The target is a transglycosylase SLT domain-containing protein from Gammaproteobacteria.

Target sequence: MGICATELREFVIRPTLEHLDSYSLAAENLLLATAAQESGLGFHLRQDSGERKGLGIYQINEDLHNDIWDNYLALDADLASTVRGIASQHDFLKQPHAELATNLTYSTAIAWLIYRRANVVLPSDCNMMALADCWLKFYPTIQENPSAEHFTSNVKFFIGPETGIAA

Starting binder: QLEDEDYIEVSYHFLADIIEHARPYLESGRLQVYVDDGDDEELVPNFDPSTLDPSATYAYSVVEDEDGNDVMRIRRV

Co-folded model of the target and the binder:
């Protein structure tokens, strides 16, 4: 099993979204469900097969990490400064892609900005299928053959019934 | 004596943000930046990423010197 879902919400996802002035329960649930689908809430931090390598609980590959900086953060100096402020001081300089695996707050910020750049439309009622549709439509997963059924199965398994996500 | 596999490939804008993150180390003298143009490495005081080609891919490494200061070497890929 991965990270406790309640603790990931409390210590990582909610504070990160608040720091980015982006908090909503829908955004929080989407990020939690994405982490469940991509890594089993951190059951693994790296998938090392083929050319697509995902890093951290959201499985962000290096090309996508470069792209968010080049084509999104480069256009918004204040946001870029905010995201830089989340990163470690010395380790980020030496191994910037590894920050996705080692810094939960940083990786959560990048994962949210991936959705925001894609102009995600968050569901008002936060149900499981609506979250699956958001993930399918807006998140560039490295997983082969993504499906809503696989997403809902993983969310139920890793997050469980006390998540606040409607069936 | 850095090997090619010790370098990290980054795009221009990400490299620029990494340098900005490291700006306090540059200003305090705890980080020195060398740019490799294919012939020789040159120390670039107060390195400004705008001197690089924004359409290019770069690679860099960071290694500590004998005094514990960081030395960054940047090359075009």
């Amino acid at each position: 099993m991965g990270i406790c879902a309640t603790e990931l919400r409390e210590f990582v996802i909610r504070p990160t979204l608040e720091h980015l002035d982006s908090y909503s329960l829908a955004a929080e649930n989407l990020l939690l469900a994405t982490a469940a689908q991509e890594s089993g809430l951190g059951f693994h931090l790296r998938q090392d097969s083929g050319e697509r390598k995902g890093l951290g609980i959201y499985q962000i590959n290096e090309d996508l990490h470069n792209d968010i900086w080049d084509n999104y953060l480069a256009l918004d100096a204040d946001l870029a400064s905010t995201v830089r402020g989340i990163a470690s001081q010395h380790d980020f300089l030496k191994q910037p892609h590894a920050e996705l695996a080692t810094n939960l707050t940083y990786s959560t910020a990048i994962a949210w900005l991936i959705y925001r750049r894609a102009n995600v439309v968050l569901p008002s009622d936060c149900n499981m299928m609506a979250l699956a549709d958001c993930w399918l439509k807006f998140y560039p997963t490295i997983q082969e053959n993504p499906s809503a059924e696989h997403f809902t199965s993983n969310v139920k398994f890793f997050i469980g019934p006390e998540t606040g996500i409607a069936a | 004596q850095l090997e090619d596999e010790d370098y990290i490939e980054v795009s221009y804008h990400f490299l620029a943000d990494i340098i900005e993150h490291a700006r306090p180390y540059l200003e305090s003298g705890r980080l020195q930046v060398y740019v490799d143009d294919g012939d020789d490495e040159e120390l670039v005081p107060n390195f400004d990423p705008s001197t690089l080609d924004p359409s290019a891919t770069y690679a860099y490494s960071v290694v500590e010197d004998e005094d514990g200061n960081d030395v960054m070497r940047i090359r075009r890929v």

All structures and binding effects here are computed predictions that would need checking at the bench.

## Design 1: H13→A/H21→Q/D70→L

In the binder's first helix, H13 lay against target D70 and A74, while H21 touched target R84, A87, Q89 and F92 and hydrogen-bonded to the backbone of S88 and Q89. The binder's own D70, on its fifth strand, hydrogen-bonded to target H90.

With these mutations, predicted association with the target deteriorated, and the starting design was kept. No reliable binding mode emerged. Disturbing several polar contacts at once may have been too much, but no single mutation could be blamed.

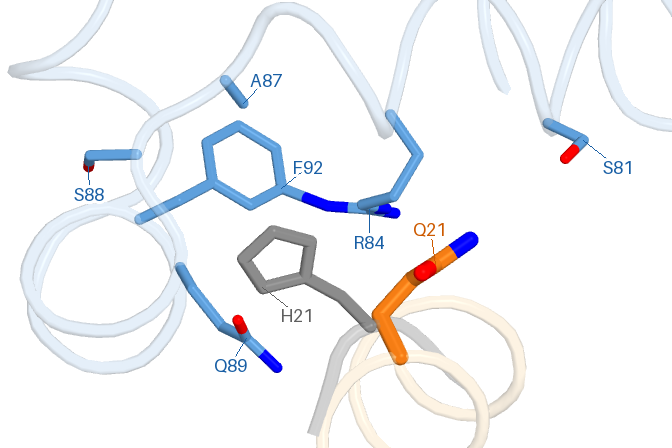
H21→Q beside target R84, A87, S88, Q89 and F92, with the old side chain in gray, the new one in orange and target residues in blue. Only one of the repeated predictions is pictured each time, with dashes for its possible hydrogen bonds; some don't hold up in repeat predictions, and the text doesn't count them.

## Design 2: V62→Q

V62, on the binder's fourth strand, rested against target L93 and K94.

This mutation weakened predicted affinity and was dropped. The complex could not be modelled with confidence, but a longer, polar glutamine was probably a poor substitute for valine against a leucine.

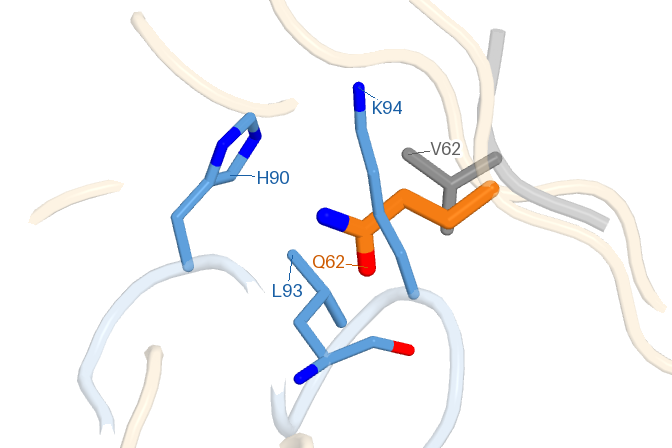
V62→Q laid onto the earlier design's pose, near target H90, L93 and K94.

## Design 3: V10→F/S11→N/Y12→T

On the binder's first strand, V10 grazed target N66 and H97, and S11 hydrogen-bonded to target D70. Binder Y12 had no lasting contact.

After these mutations, the binder was predicted to hold on about as tightly as the starting design, which stayed. N11 kept the bond to target D70, F10 and T12 engaged nothing consistently, and binder I18 picked up target F92. The interface seemed to have changed too little to matter.

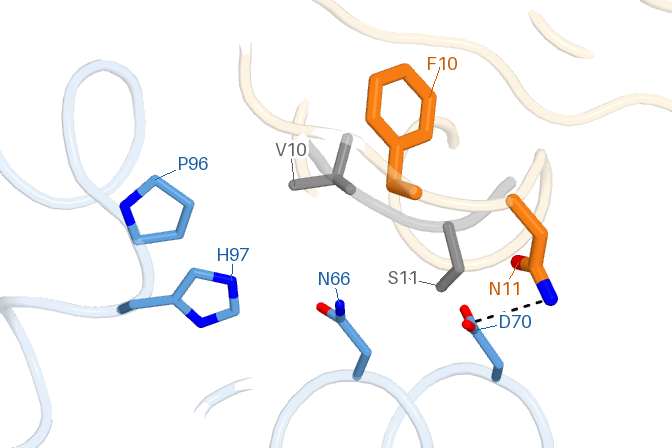
S11→N and V10→F near target N66, D70, P96 and H97.

## Design 4: I18→Y

I18, in the binder's first helix, sat against target L93 and P96.

Swapped into the starting design, tyrosine impaired predicted binding and was discarded. The binder's placement became uncertain. A bulky ring with a hydroxyl plausibly did not fit where isoleucine had met these nonpolar residues.

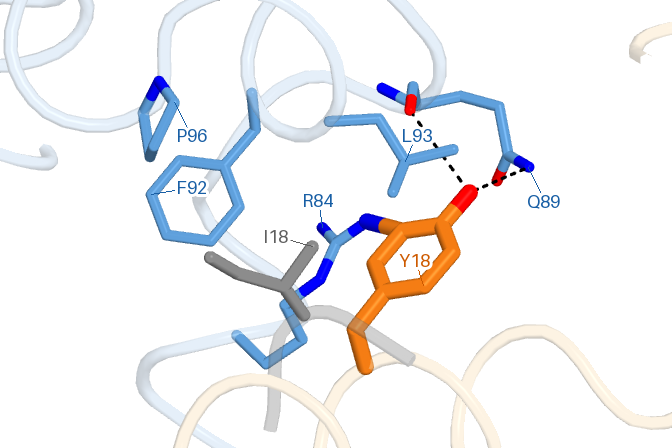
I18→Y among target R84, Q89, F92, L93 and P96.

## Design 5: D17→A

Helix residue D17 of the binder lay against target W69 and formed a salt bridge with target R84.

The D17→A form was predicted to grip the target more tightly and became the best design so far. A17 kept the W69 contact and gave up the salt bridge. Burying a carboxylate beside tryptophan may have cost more than the charge pair repaid, and alanine also favors a helix.

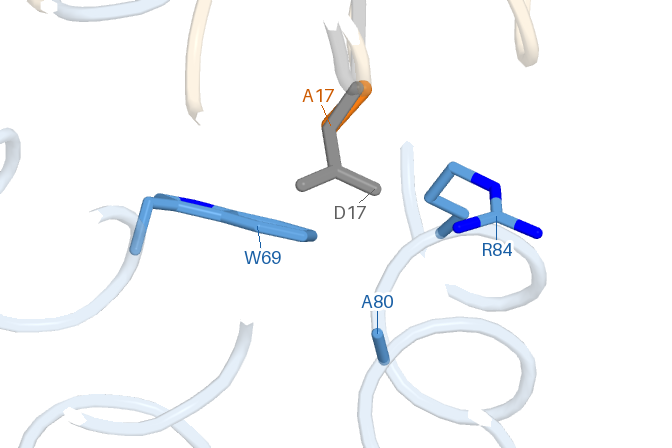
D17→A beside target W69, A80 and R84.

## Design 6: S11→G

In the best design so far, binder S11 touched target N66 and D70, bonding to N66 through its backbone and to D70 through its side chain.

With S11→G, predicted association improved, and the mutation was carried forward. G11 made a backbone hydrogen bond to target D70, and binder E9 gained one to target N66. Removing the side chain probably let the strand settle against the target, which the larger asparagine would not have done.

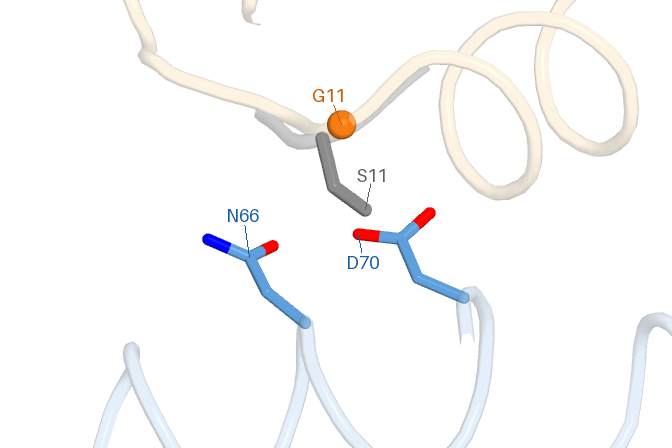
S11→G next to target N66 and D70.

## Design 7: Y12→I/H13→S/F14→L

At the start of the binder's helix, Y12 only brushed target D70, and H13 touched target D70 and A74. F14 reached target H65, N66, W69, F92 and P96.

This combination sharply weakened predicted affinity and was not kept. I12 remained marginal, S13 touched target W69 and D70 but lost A74, and L14 retained H65, W69 and F92. Backbone bonds along the first strand shifted, and binder H21 lost its bond to target Q89. Shrinking neighboring side chains together may have loosened the fit, though their separate effects were unknown.

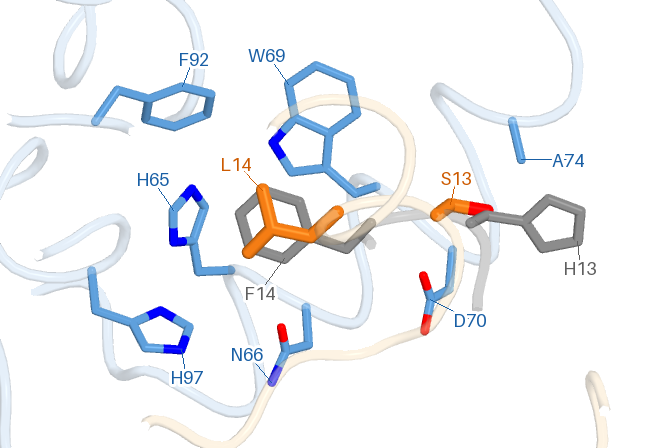
F14→L and H13→S near target H65, N66, W69, D70, A74 and F92.

## Design 8: E9→R/F14→M/H21→N

Binder E9 made a backbone bond to target N66, and F14 filled the patch around target H65, W69, F92 and P96. Binder H21 hydrogen-bonded to the backbone of target R84, S88 and Q89.

After these mutations, the binder was predicted to hold on more tightly than the best design so far, and all three were kept. R9 bonded through its backbone to target H97, and M14 touched target H65, N66, W69 and H97. N21 hydrogen-bonded to the backbone of target R84, A87 and S88, to the R84 side chain and, through its own backbone, to Q89. Binder H13 also gained contact with target W69 and a side-chain bond to target D70.

Asparagine's compact amide can both donate and accept hydrogen bonds, which seemed to suit this loop, but this design alone could not assign the credit.

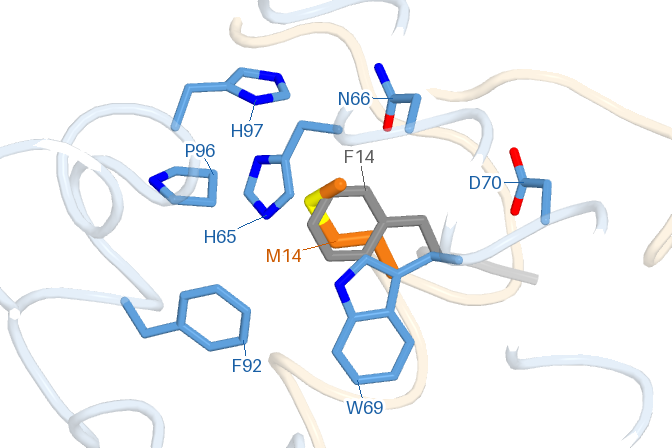
F14→M among target H65, N66, W69, F92, P96 and H97.

## Design 9: D48→S

D48 sat in a binder loop without steady contact with the target.

Placed in the best design so far, serine made no real difference to predicted binding and was not retained. S48 also stayed clear of the target, which likely explained the result.

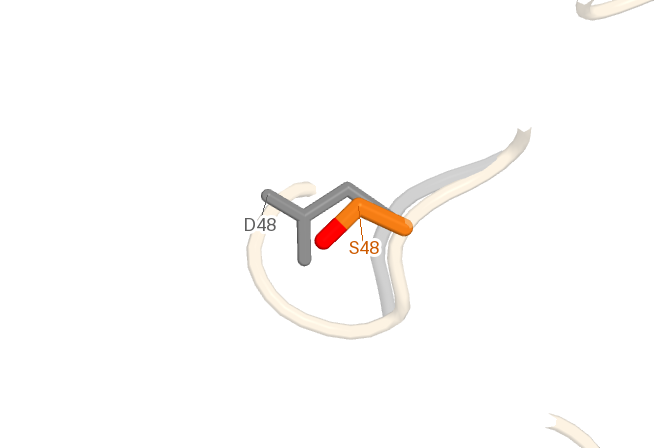
D48→S, with no target residue close enough to draw.

## Design 10: N21→E

Binder N21 held the hydrogen-bond network with target R84 and the A87–Q89 loop.

The N21→E form was predicted to grip much less tightly, so asparagine stayed. E21 formed a salt bridge with target R84, and binder E64 gained one with target K94, but the loop bonds vanished and binder H13 lost target W69. A carboxylate cannot donate hydrogen bonds to backbone carbonyls, and the new charge pairs apparently did not compensate.

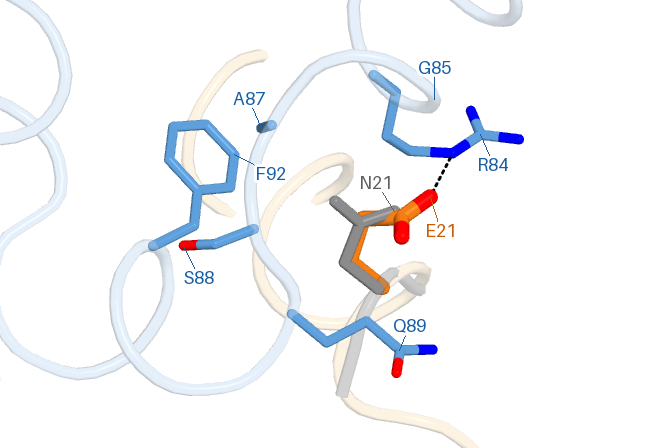
N21→E beside target R84, A87, S88, Q89 and F92.

## Design 11: V63→T

Unlike its neighbor V62, binder V63 had no consistent target contact.

With V63→T, predicted association seemed to hold, and valine was left in place. The similarly shaped threonine did not engage the target either, so little effect would be expected.

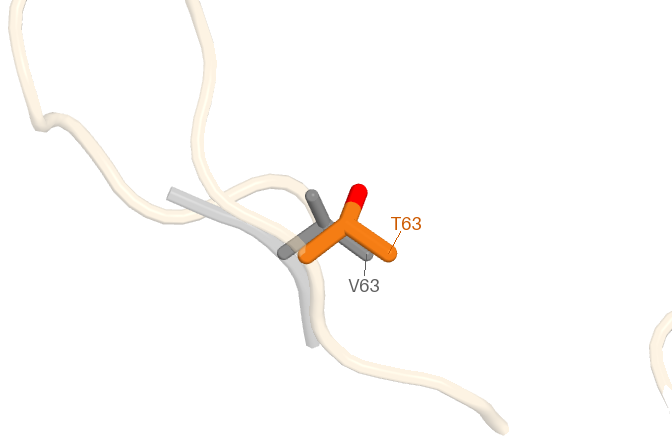
V63→T, with no target residue within drawing range.

## Design 12: G11→S/A17→D/N21→H

These mutations restored three starting residues. Binder G11 had been backbone-bonded to target N66, A17 lay against target W69 and R84, and N21 bonded to the target's A87–Q89 loop.

Together they greatly weakened predicted affinity and were rejected. No dependable pose was found. The loss agreed with the earlier single-mutation gains at positions 11 and 17, but left the share of position 21 open.

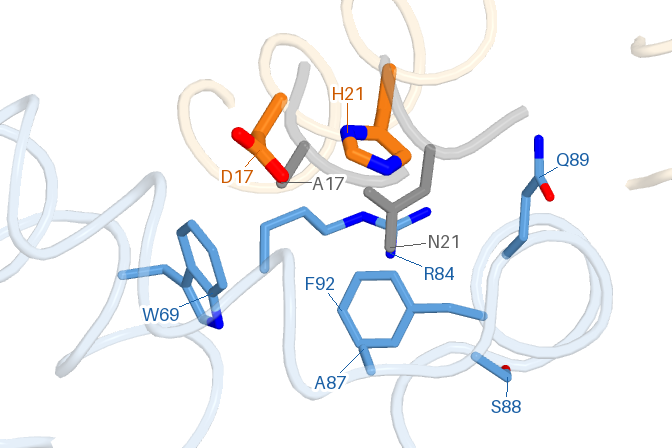
N21→H and A17→D near target W69, R84, A87, S88, Q89 and F92.

## Design 13: Q32→L

Q32, on the binder's second strand, made no lasting contact with the target.

After Q32→L, the binder was expected to hold on about as tightly as the best design so far, which was unchanged. L32 likewise stayed off the interface, so its hydrophobicity presumably had nothing on the target to act on.

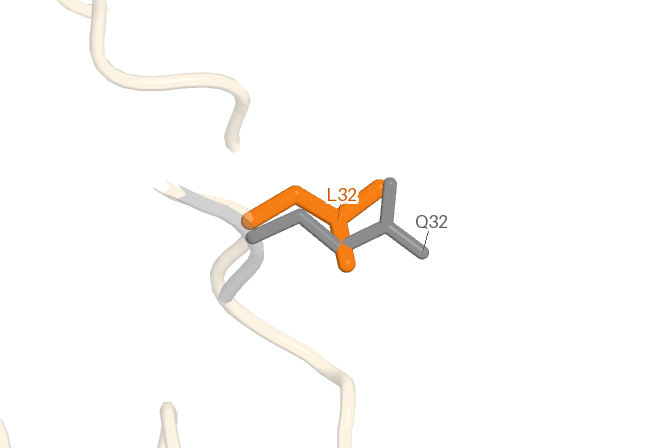
Q32→L, too far from the target for any of its residues to be drawn.

## Design 14: M14→L/Q32→L/P54→R

Binder M14 touched target H65, N66, W69 and H97, while Q32 and loop residue P54 had no steady partners.

Swapped into the best design so far, these mutations boosted predicted binding, and all were carried forward. L14 nestled against target H65, W69 and F92, while L32 and R54 stayed out of contact.

Leucine's branched shape may have suited that aromatic patch, and Q32→L alone had been neutral, but an indirect effect of R54 could not be excluded. L14 had also appeared in the much poorer Design 7, so any benefit was not enough there, alongside different neighbors.

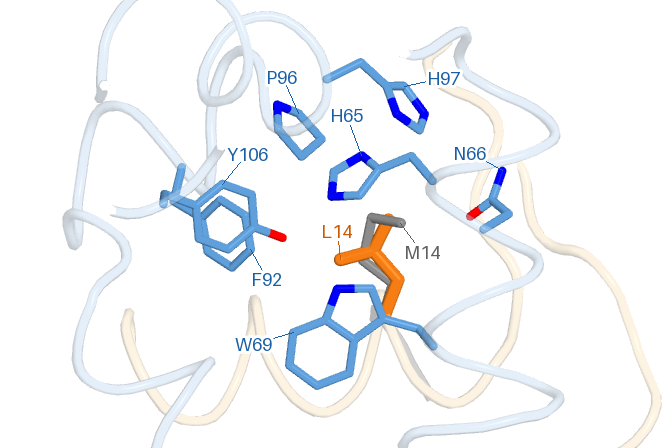
M14→L among target H65, N66, W69, F92, P96 and H97.

## Design 15: A17→I/N21→I/L31→S

Binder A17 touched target W69 and R84, N21 bonded to target R84 and the adjoining loop, and L31, on the second strand, met target L93.

This form was predicted to grip far less tightly and was dropped. I17 kept alanine's partners, but I21 touched target Q89 and F92 without hydrogen bonding. S31 and binder M72 both lost target L93, and binder D70 lost its bond to target H90. The missing loop bonds and the thinner cover over L93 were both plausible causes.

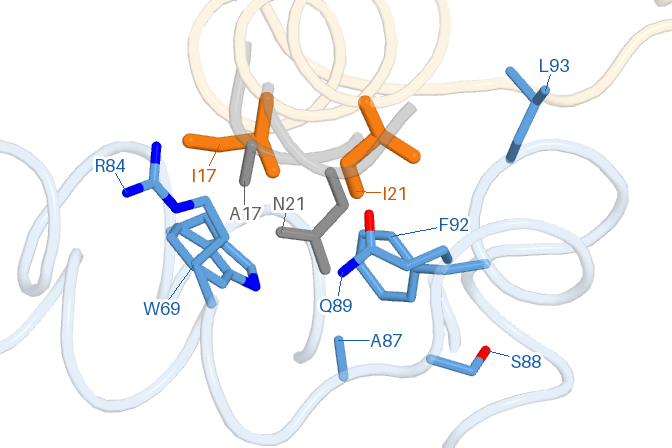
N21→I and A17→I near target W69, R84, Q89, F92 and L93.

## Design 16: H13→L/L14→Y/Y25→D

Along the binder's helix, H13 touched target W69 and A74 and hydrogen-bonded to target D70. L14 lay against target H65, W69 and F92, and Y25 against target H90.

With these mutations, predicted association deteriorated badly, and none was kept. The model could not place the binder reliably. Losing histidine's side-chain bond, adding a hydroxyl-bearing ring at 14 or removing the ring at 25 could each have contributed.

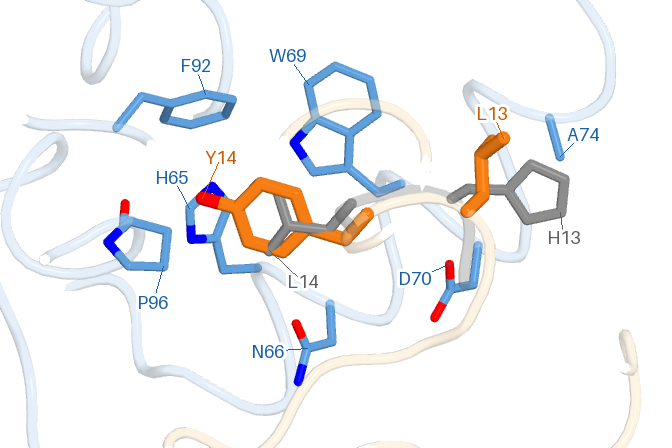
L14→Y and H13→L near target H65, N66, W69, D70, A74 and F92.

## Design 17: Y12→F/H13→Y/N21→H

Binder Y12 skimmed target D70, H13 bonded to it through both backbone and side chain, and N21 bonded to target R84 and the A87–Q89 loop.

The combination weakened predicted affinity and was set aside. F12 remained peripheral, and Y13 kept histidine's neighbors but lost the side-chain bond to target D70. H21 still bonded to the backbone of target R84, A87 and S88, but no longer to the R84 side chain or Q89. Either loss could have mattered.

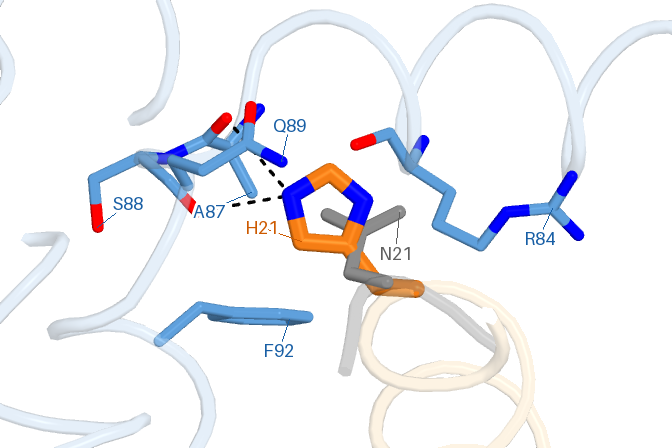
N21→H beside target R84, A87, S88, Q89 and F92.

## Design 18: N21→H

Here only binder N21 changed, the residue bonded to target R84, A87, S88 and Q89.

After N21→H, the binder was predicted to hold on more loosely than the best design so far, so asparagine remained. H21 touched target R84, A87 and F92 but kept hydrogen bonds only to the A87 and S88 backbone. Binder H13 lost target W69, and L14 lost target H65. The larger ring probably nudged the helix out of place, supporting a role for N21 in the gain of Design 8.

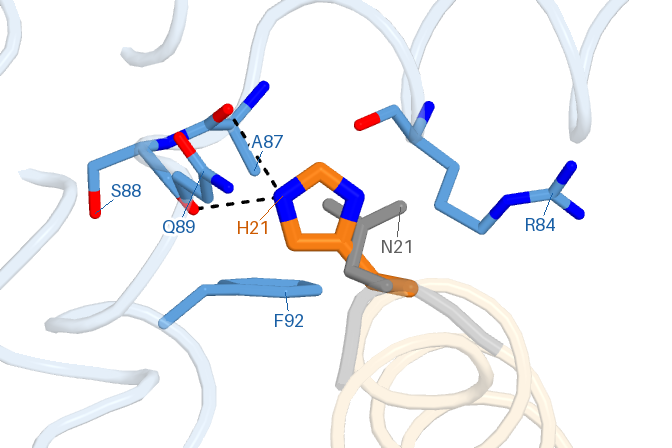
N21→H on its own, near target R84, A87, S88, Q89 and F92.

## What the predictions favor

The best design overall was Design 14, which carried E9→R/S11→G/F14→L/D17→A/H21→N/Q32→L/P54→R. Its interface was modelled with confidence, and it was predicted to bind far better than the starting design.

Final binder: QLEDEDYIRVGYHLLAAIIENARPYLESGRLLVYVDDGDDEELVPNFDPSTLDRSATYAYSVVEDEDGNDVMRIRRV

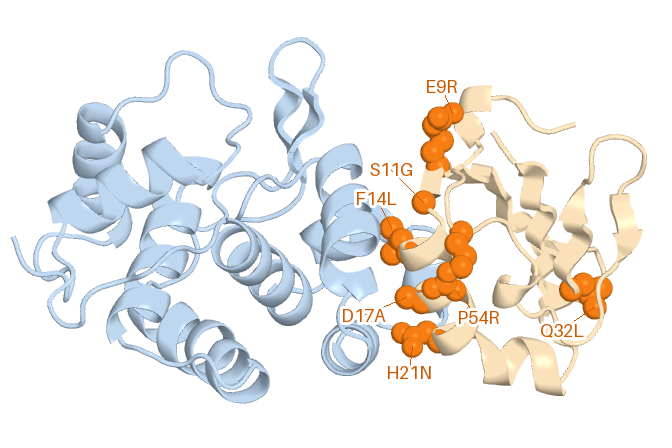
The final complex, with the target in pale blue, the binder in pale orange and side chains that differ from the start as orange spheres.

The predictions favored a binder whose first helix carried most of the interface. Position 21 did best with asparagine, a small neutral amide bonding to target R84 and the A87–Q89 loop. Position 17 preferred alanine to aspartate against target W69, and position 14 suited a medium hydrophobic residue, probably leucine, against target H65, W69 and F92. Histidine at 13 bonded to target D70, though its replacements were never tested alone. Just before the helix, glycine at 11 was favored, with the backbone of positions 9 and 11 bonding to target N66.

Target L93 appeared to want nonpolar cover, supplied by binder I18, A22, L31, V62 and M72. Binder Y60 bonded to its backbone, and binder Y25 and D70 met target H90.

The predictions argued against tyrosine at 18, glutamine at 62, histidine at 21, and acidic residues at 17 or 21, even though these formed salt bridges with target R84. Single mutations away from the interface, at 32, 48 and 63, left predicted binding about the same.